# An antibody Fv against a methyltransferase DNA-binding domain

An arginine on one of the target's helices, salt-bridged to an aspartate of the starting antibody's light chain, was the landmark of this site. Beside it lay a histidine and a short glycine-containing loop, flanked by a helix rich in glutamate. The target was a methylated-DNA-[protein]-cysteine S-methyltransferase DNA-binding domain-containing protein from Actinomycetes.

Target sequence: MTPEEYVEEVLTLVERIPAGRVMTYGAIADYLADRSGRASARLVGGIMARHGSGVPWHRVVGAGGRLPPGHEAEAATRLIGEGARLNGLKVDMKISSWYPSP

Starting Fv: VH: QVQLVQSGAEVKKPGASVKVSCKASGYTFTSKVMNWVRQAPGQGLEWMGNITPRYDTTNYNEKFKNRVTMTRDTSTSTVYMELSSLRSEDTAVYYCARLSKIYFDYWGQGTLVTVSS VL: DIVMTQSPDSLAVSLGERATINCKSSQSLSSSLGGYSILTWYQQKPGQPPKLLIYWASTRASGVPDRFSGSGSGTDFTLTISSLQAEDVAVYYCQNLDAFSVTFGGGTKVEIK

In silico complex, binder last:
């Protein structure tokens, strides 16, 4: 899988996350690992930071439900409006996490 | 089958405002970010900002931040761009363009706005 | 903000000859993430809106003839038309999208010599 194809697969996966649900950067990397040969949460985080503005970027969170850096307030507003559960400044991952079925 | 159809040409005086519409069809309106780009006669493309129709949130180019307002009506699948305090340098064709991930895949036909005394 | 600089401003090329257009960014468009570059080329024919031509610096959009090719990385990018056709007369723009910001190059007008 070329780097360009990997970015497309990340963004396509993000478009599939239901309203009110989230995935972590690591979960996205894990989902794509077998097909891509990549497993880096940091790589996914960088893709989202630079290329995520055209997809539901607010549904992609850090470990433990940490909201997107520099966009925490907007992300929280969007997620709450979609039915996600937050505990303070973090998404409640037990309730709001999502992982695609094969 | 995706179409972006813009409102007709406008002639305005300096100091007035203009509101250009862009009606989307052929896709789920709230699934894509809409951008506005202008082109002065004989000049290049200039990005003005965008709107995320699902959330009614905007990002503006700093150059236009104090004069531009982008809005949408989800019931008519239409986005609007309003530019205030017009001056002759604002004479341009104004385009809406749909963002698909990282590129603009569909563009409206353009709306000529002429600002003259 | 990233500044995109195109050269030349205009270019006259004989039918069937190669046209070469350059785009330079003020900052690297390559990410620490990998060997890709976020650079898009648009074609704008007279009286028409721009049309997507190339994305990821080198990937042709659907329906784009293979005489169009893109190359480059980092700060320096090239659009090549290997054998210019009459319908290729247009202005070509490079574009970068970075985070929430979009920047276009100044454009290169291609004409028949």
């Amino acid at each position: 899988m070329t780097p360009e194809e990997y970015v497309e697969e990340v963004l396509t996966l993000v478009e599939r996350i239901p309203a009110g649900r989230v995935m972590t950067y690591g979960a996205i990397a894990d989902y794509l690992a077998d097909r891509s040969g990549r497993a880096s949460a940091r790589l996914v985080g960088g893709i989202m930071a630079r290329h995520g503005s055209g997809v539901p970027w607010h549904r992609v969170v850090g470990a433990g439900g940490r909201l997107p850096p520099g966009h925490e307030a907007e992300a929280a507003t969007r997620l709450i409006g979609e039915g996600a559960r937050l505990n303070g400044l973090k998404v409640d991952m037990k309730i709001s996490s999502w992982y695609p079925s094969p | 089958q995706v179409q972006l159809v813009q409102s007709g040409a406008e002639v305005k005086k300096p100091g007035a405002s203009v509101k250009v519409s862009c009606k989307a069809s052929g896709y789920t309106f709230t699934s894509k970010v809409m951008n506005w780009v202008r082109q002065a006669p004989g000049q290049g493309l200039e990005w003005m900002g965008n709107i995320t129709p699902r959330y009614d949130t905007t990002n503006y180019n700093e150059k236009f931040k104090n004069r531009v307002t982008m809005t949408r009506d989800t019931s008519t699948s239409t986005v609007y761009m309003e530019l205030s305090s017009l001056r002759s340098e604002d004479t341009a064709v104004y385009y809406c363009a749909r963002l698909s991930k990282i590129y603009f895949d569909y563009w409206g036909q353009g709306t000529l706005v002429t600002v003259s005394s | 903000d990233i500044v995109m600089t195109q050269s030349p401003d205009s270019l006259a090329v004989s039918l069937g000859e190669r046209a070469t257009i350059n785009c330079k960014s003020s900052q690297s468009l390559s990410s620490s993430l990998g060997g890709y570059s976020i650079l898009t080329w648009y074609q704008q024919k007279p009286g028409q809106p721009p049309k997507l031509l190339i994305y990821w610096a080198s990937t042709r959009a659907s329906g784009v003839p293979d005489r169009f090719s893109g190359s480059g990385s980092g700060t320096d990018f090239t659009l090549t038309i290997s054998s210019l056709q009459a319908e290729d007369v247009a202005v070509y723009y490079c574009q970068n999208l970075d985070a929430f910001s979009v920047t276009f190059g100044g454009g290169t007008k291609v004409e028949i010599k």

Every structure and effect described here came from computational prediction, and none was measured. Binder residues are marked HC (heavy chain) or LC (light chain) and numbered sequentially along each chain, while unmarked residues belong to the target. A script chose the replacements, and each round was compared with the current lead, initially the starting Fv.

## The central loop and Arg50

Round 1 changed HC leucine 99 to valine in CDR-H3 and LC serine 28 to arginine in CDR-L1. The leucine had rested against Gly54, and the serine had grazed Arg50. Computed binding went down sharply. The complex could not be modelled with confidence, so the cause was unclear, though a shorter side chain at Gly54 or a positive charge near Arg50 might have contributed.

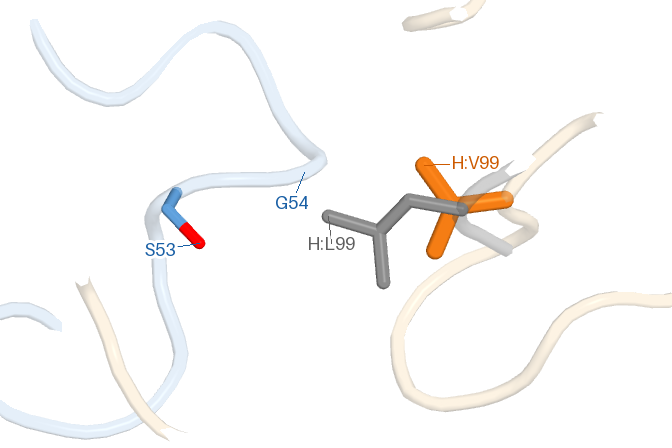
HC leucine 99 to valine beside Ser53 and Gly54, with the old side chain gray, the new one orange and target residues blue. Here and below, any dashes link polar atoms that lie close in one sampled model; the text counts only contacts that most of the models share.

In round 2, CDR-L3 received LC leucine 97 to histidine and LC aspartate 98 to glutamate. The leucine had only brushed Arg50, His51 and Ser53, while the aspartate made the bridge to Arg50. The calculation strongly favored the pair, which became the current lead. The histidine hydrogen-bonded to Ser53, and the longer glutamate lay along Arg50 while keeping the bridge. HC Ile102 also met His51, and CDR-L1 gained backbone hydrogen bonds to Arg50 and Glu4. A polar partner for the serine and more reach toward the arginine plausibly seated the loops better.

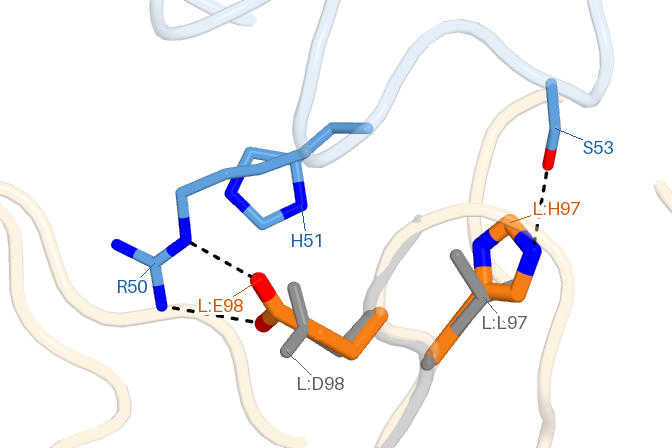
LC leucine 97 to histidine and LC aspartate 98 to glutamate, with Arg50, His51 and Ser53.

## CDR-H3 and the acidic helix

Round 3 combined HC lysine 101 to arginine in CDR-H3 with LC glutamate 98 to proline and LC alanine 99 to proline in CDR-L3. The lysine had lain across Leu11 and Thr12, bridging Glu8 and Glu15. The glutamate held Arg50, and the alanine made backbone hydrogen bonds to Arg50 and Ser53. The predicted effect was strongly negative. The arginine kept both bridges, but the prolines gave up the charge pair and the backbone bonds. Proline has no amide hydrogen and restricts the main chain, making CDR-L3 the likelier source of trouble.

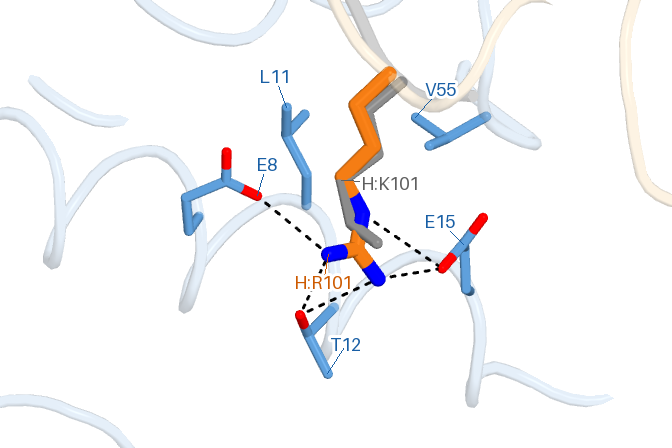
HC lysine 101 to arginine among Glu8, Leu11, Thr12, Glu15 and Val55.

Round 4 brought HC valine 33 to isoleucine, HC tyrosine 55 to tryptophan and HC lysine 101 to tyrosine, one in each heavy-chain CDR. The valine had skimmed Ser53 and Gly54, the tyrosine had lain against His58, Arg78 and Glu82, and the lysine bridged Glu8 and Glu15. This set was heavily disfavored by the calculation, and no reliable arrangement emerged. Added bulk or the lost positive charge could have been responsible.

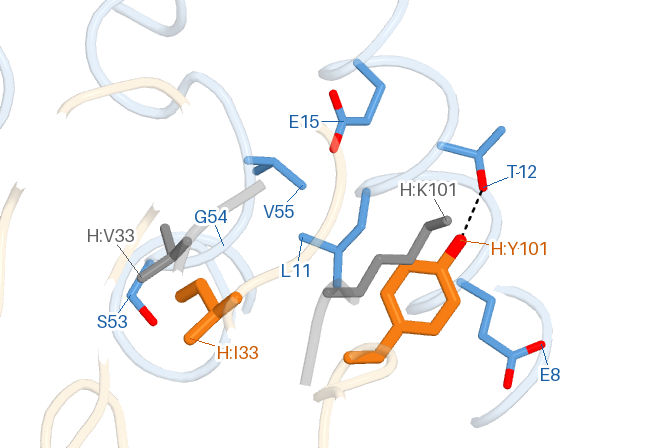
HC lysine 101 to tyrosine and HC valine 33 to isoleucine, with Glu8, Leu11, Thr12, Glu15, Ser53 and Gly54.

## CDR-H2 at Arg78

Round 5 changed HC threonine 52 to aspartate and HC tyrosine 55 to phenylalanine. The threonine had hardly reached Arg78, and the tyrosine had hydrogen-bonded to His58 and Glu82. Computed binding went up, and this design took over as the current lead. The aspartate formed a salt bridge with Arg78, while the phenylalanine kept the ring against His58, Arg78 and Glu82. The new charge pair may have outweighed the lost hydrogen bonds, although neither replacement was tested alone.

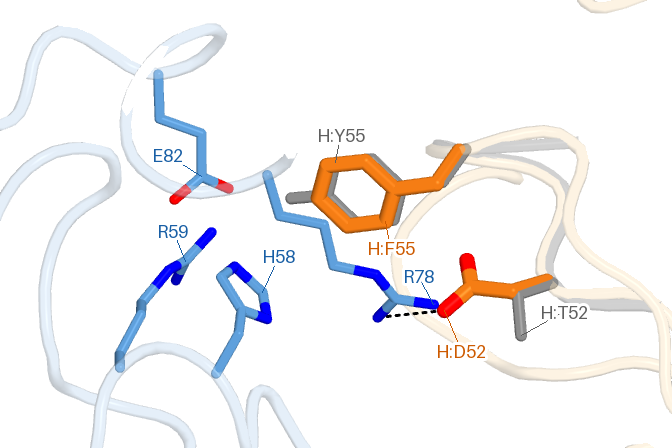
HC tyrosine 55 to phenylalanine and HC threonine 52 to aspartate, with His58, Arg59, Arg78 and Glu82.

## The first helix and His51

Round 6 comprised HC lysine 32 to asparagine in CDR-H1, LC tryptophan 56 to histidine in CDR-L2, and LC glutamate 98 to aspartate. These residues had respectively bridged Glu15, covered Glu4 and Glu8, and held Arg50. The combination was computed to be very unfavorable. The asparagine found no stable partner, the aspartate kept its bridge but no longer lay along Arg50, and LC Tyr36 lost its hydrogen bond to His51. The histidine still reached both glutamates and hydrogen-bonded to Glu8. Several losses probably added up.

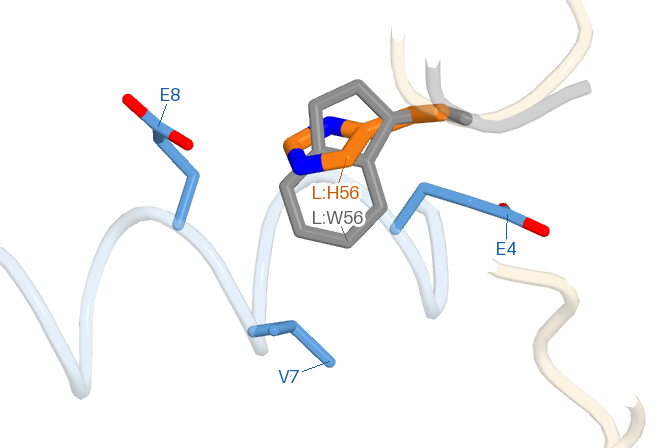
LC tryptophan 56 to histidine near Glu4, Val7 and Glu8.

In round 7 the replacements were HC isoleucine 102 to proline in CDR-H3 and LC alanine 99 to leucine. The isoleucine had leaned on His51, and the alanine's backbone had bound Arg50 and Ser53. Computed binding fell steeply. The proline left His51 and only grazed Leu11. The leucine kept the Arg50 bond and pressed against Gly52 and Ser53, but both it and LC His97 were left without hydrogen bonds to Ser53. Uncovering His51 and disturbing the serine's partners were both plausible costs.

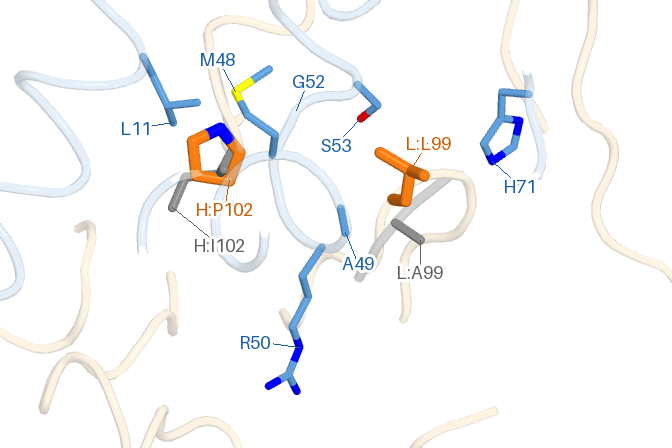
LC alanine 99 to leucine and HC isoleucine 102 to proline, with Leu11, Arg50, Gly52, Ser53 and His71.

## The charged flanks

Round 8 paired HC aspartate 52 to glutamate with LC serine 28 to tyrosine. The aspartate had bridged Arg78, and the serine sat at the fringe of Arg50. The predicted effect was negative. The bridge survived and the tyrosine remained peripheral, yet contacts with Gly54, Arg42 and Ile47 disappeared elsewhere. The local contacts did not explain the decline.

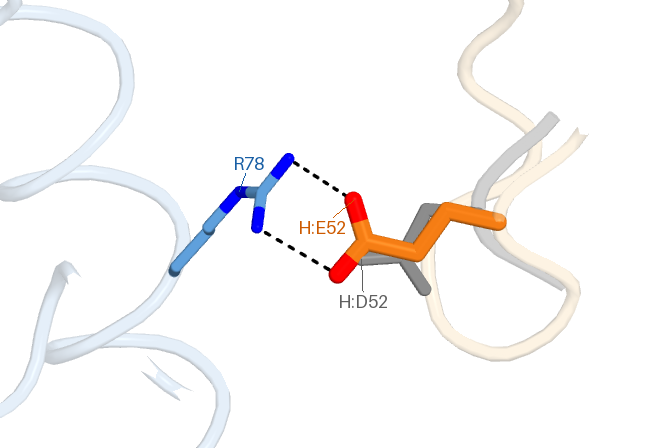
HC aspartate 52 to glutamate facing Arg78.

Round 9 introduced HC arginine 54 to lysine in CDR-H2, LC isoleucine 38 to alanine in CDR-L1, and LC threonine 59 to lysine in CDR-L2. The arginine had sat near the like-charged Arg59, the isoleucine touched His51, and the threonine had no consistent partner. The calculation favored the trio, and all three were carried into the current lead. HC Lys54 remained near Arg59 but bridged Glu82, while LC Lys59 lay against Glu4 and bridged Glu5. The alanine largely withdrew from His51, and HC Tyr103 and LC Trp56 gained hydrogen bonds to Glu8. Charge pairing on both flanks was a reasonable explanation.

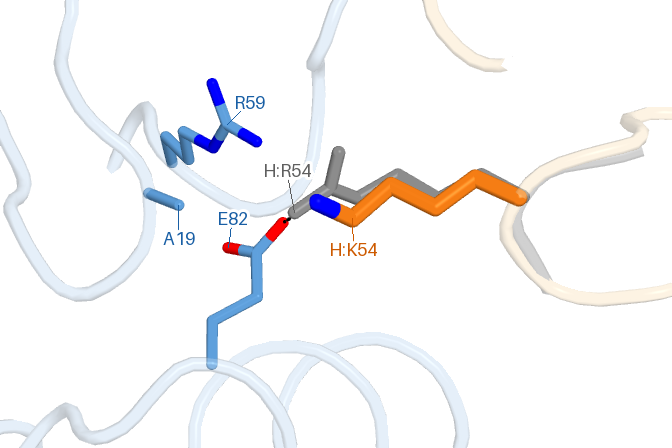
HC arginine 54 to lysine with Ala19, Arg59 and Glu82.

## CDR-L1 and CDR-L2 along the helices

Round 10 changed LC glycine 34 to isoleucine and LC tryptophan 56 to threonine. The glycine's backbone had hydrogen-bonded to Arg38, and the tryptophan had spanned Glu4, Val7, Leu11 and His51 while bonding to Glu8. Computed binding dropped a long way. The isoleucine exchanged the Arg38 bond for contact with Leu43 and Ile47, and the threonine reached only Glu4. Losing the broad indole surface probably mattered, though the loop may also have needed glycine's flexibility.

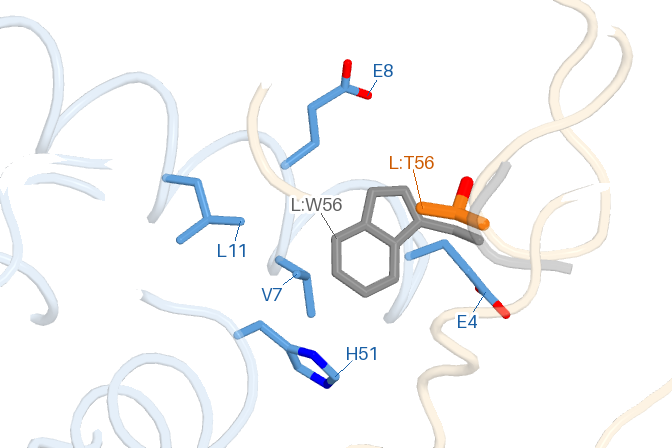
LC tryptophan 56 to threonine with Glu4, Val7, Glu8, Leu11 and His51.

For round 11, the replacements were LC leucine 33 to methionine and LC alanine 99 to lysine. The leucine had nestled against Arg42 and Leu43, and the alanine bound Arg50 and Ser53 through its backbone. Computed binding was essentially unchanged, and the current lead stayed. Both new residues reproduced the old contacts. Methionine apparently supplied similar nonpolar surface, and position 99 could accept a longer side chain when its backbone bonds survived.

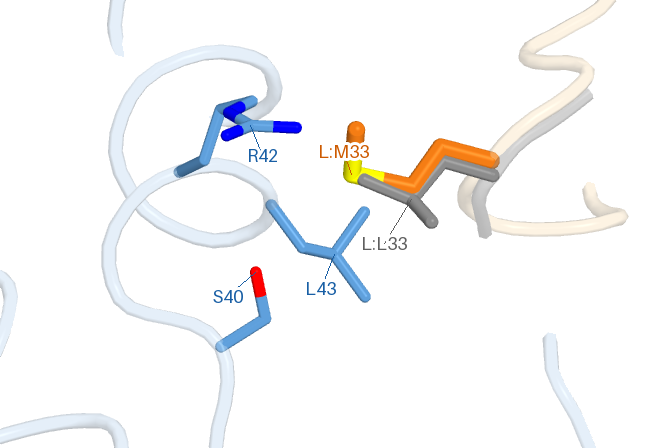
LC leucine 33 to methionine beside Ser40, Arg42 and Leu43.

## Polar contacts at Arg78, Glu5 and Ser53

Round 12 made HC aspartate 52 to tyrosine and LC lysine 59 to tyrosine, at positions that had bridged Arg78 and Glu5 respectively. The result was computed to be highly unfavorable. The HC tyrosine rested on Arg78, the LC tyrosine scarcely met Glu5, and both bridges were gone. Neutral rings seemed poor substitutes for complementary charges.

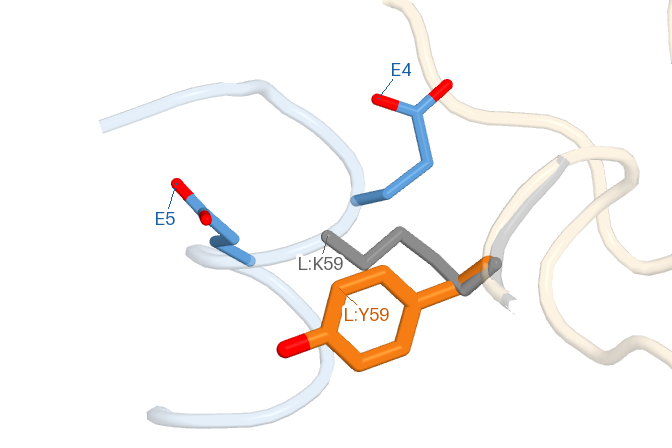
LC lysine 59 to tyrosine near Glu4 and Glu5.

Round 13 tested LC serine 31 to threonine in CDR-L1 with LC histidine 97 to arginine. The serine had lightly touched Leu43 and Arg50, and the histidine hydrogen-bonded to Ser53. The calculation disfavored this pair. The threonine moved against Arg50 and the arginine kept the Ser53 bond, but CDR-H3 lost hydrogen bonds to Glu8 and Thr12. The longer, charged arginine may have shifted the fit, although the contacts left the cause open.

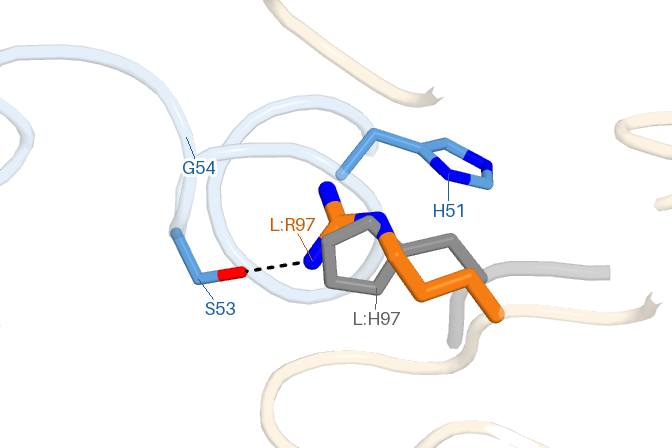
LC histidine 97 to arginine with His51, Ser53 and Gly54.

## The aromatic contacts

Round 14 combined HC phenylalanine 55 to leucine, HC tyrosine 103 to lysine in CDR-H3, and LC glycine 34 to proline. The phenylalanine had covered His58, Arg78 and Glu82, the tyrosine bonded to Glu8, and the glycine to Arg38. The predicted effect was large and negative. The leucine retained only His58, the lysine found no lasting partner despite the acidic helix, and the proline merely brushed Pro3. The bridges from HC Lys54 to Glu82 and HC Lys101 to Glu8 also broke, suggesting widespread loosening.

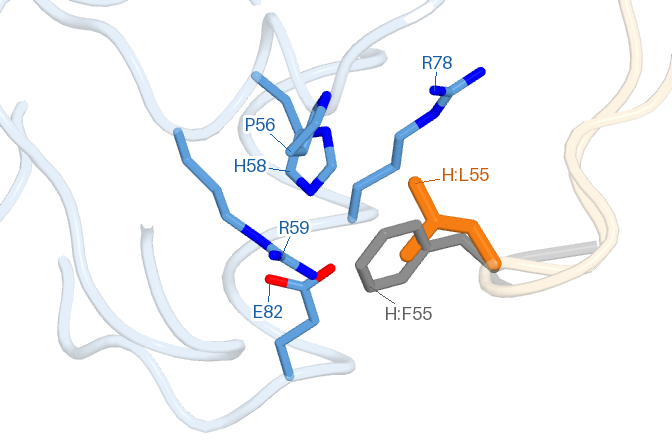
HC phenylalanine 55 to leucine, with the old binder overlaid on the new pose, near Pro56, His58, Arg59, Arg78 and Glu82.

Round 15 changed LC tyrosine 36 to isoleucine in CDR-L1 and LC phenylalanine 100 to leucine in CDR-L3. The tyrosine had touched Pro3, Val7 and Ile47 and hydrogen-bonded to His51, while the phenylalanine lay against Ser53, Trp57 and His71. Computed binding went down. The isoleucine kept only Pro3 and Val7, and the leucine just grazed Ser53. The smaller aliphatic side chains apparently lacked the rings' reach.

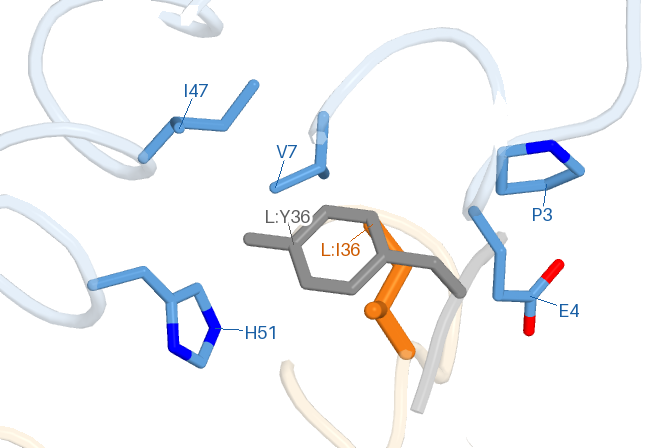
LC tyrosine 36 to isoleucine with Pro3, Glu4, Val7, Ile47 and His51.

In round 16, HC phenylalanine 55 to leucine was paired with LC leucine 33 to methionine. The ring had covered His58, Arg78 and Glu82, and the LC leucine had touched Arg42 and Leu43. The calculation strongly disfavored the result. The methionine preserved its contacts, but HC Leu55 reached only Arg78, and HC Lys54 again lost Glu82. Since the methionine had been tolerated in round 11, the missing ring was the probable cause.

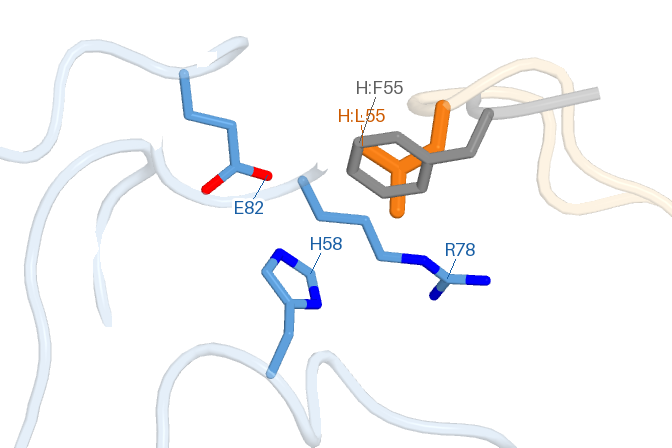
HC phenylalanine 55 to leucine with His58, Arg78 and Glu82.

Round 17 made HC phenylalanine 55 to histidine and LC glycine 35 to phenylalanine in CDR-L1. The old ring had contacted His58, Arg78 and Glu82, and the glycine had skirted Pro3 and Glu4. Computed binding went down markedly. The histidine touched Arg78 and hydrogen-bonded to Glu82, but it left His58, and the HC Lys54 bridge broke. The new LC phenylalanine met Pro3 and Leu43. A smaller, polar ring may have filled the HC site poorly, or the added bulk may have strained CDR-L1.

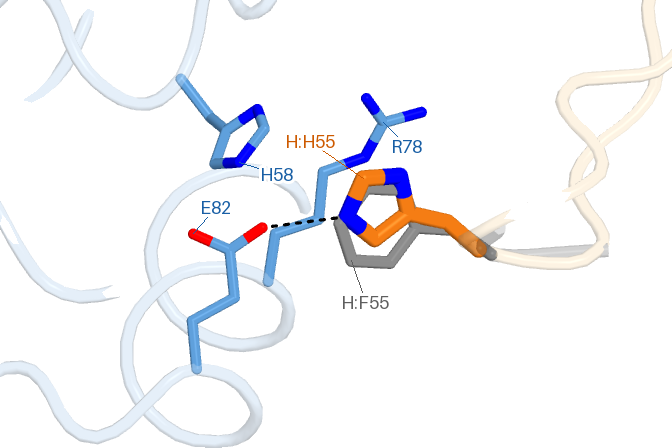
HC phenylalanine 55 to histidine with His58, Arg78 and Glu82.

## The whole interface

The round 9 design was the best overall, with a confidently modelled interface and predicted binding far above the start. It carried HC Asp52, Lys54 and Phe55, together with LC Ala38, Lys59, His97 and Glu98.

Final Fv: VH: QVQLVQSGAEVKKPGASVKVSCKASGYTFTSKVMNWVRQAPGQGLEWMGNIDPKFDTTNYNEKFKNRVTMTRDTSTSTVYMELSSLRSEDTAVYYCARLSKIYFDYWGQGTLVTVSS VL: DIVMTQSPDSLAVSLGERATINCKSSQSLSSSLGGYSALTWYQQKPGQPPKLLIYWASKRASGVPDRFSGSGSGTDFTLTISSLQAEDVAVYYCQNHEAFSVTFGGGTKVEIK

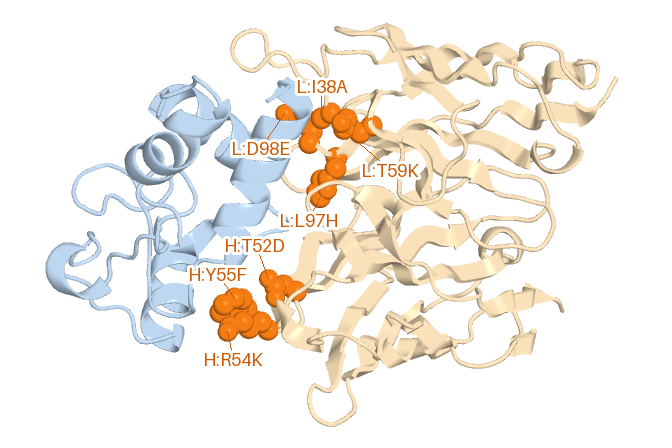
The final complex, with the target pale blue, the binder pale orange and side chains that differ from the start as orange spheres.

The predictions favored matching the target's charges: lysines at HC 32, HC 101 and LC 59 along the acidic helix, lysine at HC 54 for Glu82, aspartate at HC 52 for Arg78, and glutamate at LC 98 for Arg50. At the center, they favored histidine at LC 97 for Ser53, intact backbone bonds from LC 99, and nonpolar contact from HC Leu99 and HC Ile102 with Gly54 and His51.

They also favored aromatic coverage, most clearly phenylalanine at HC 55 against His58, Arg78 and Glu82, along with LC Tyr36 and LC Trp56 around Val7 and His51, and LC Phe100 at Trp57 and His71. LC 33 accepted leucine or methionine. Because replacements always came in groups, individual assignments remained inferences, but the calculations argued against shrinking these rings, neutralizing the salt bridges, putting proline into the contact loops, or replacing the CDR-L1 glycines with bulky residues.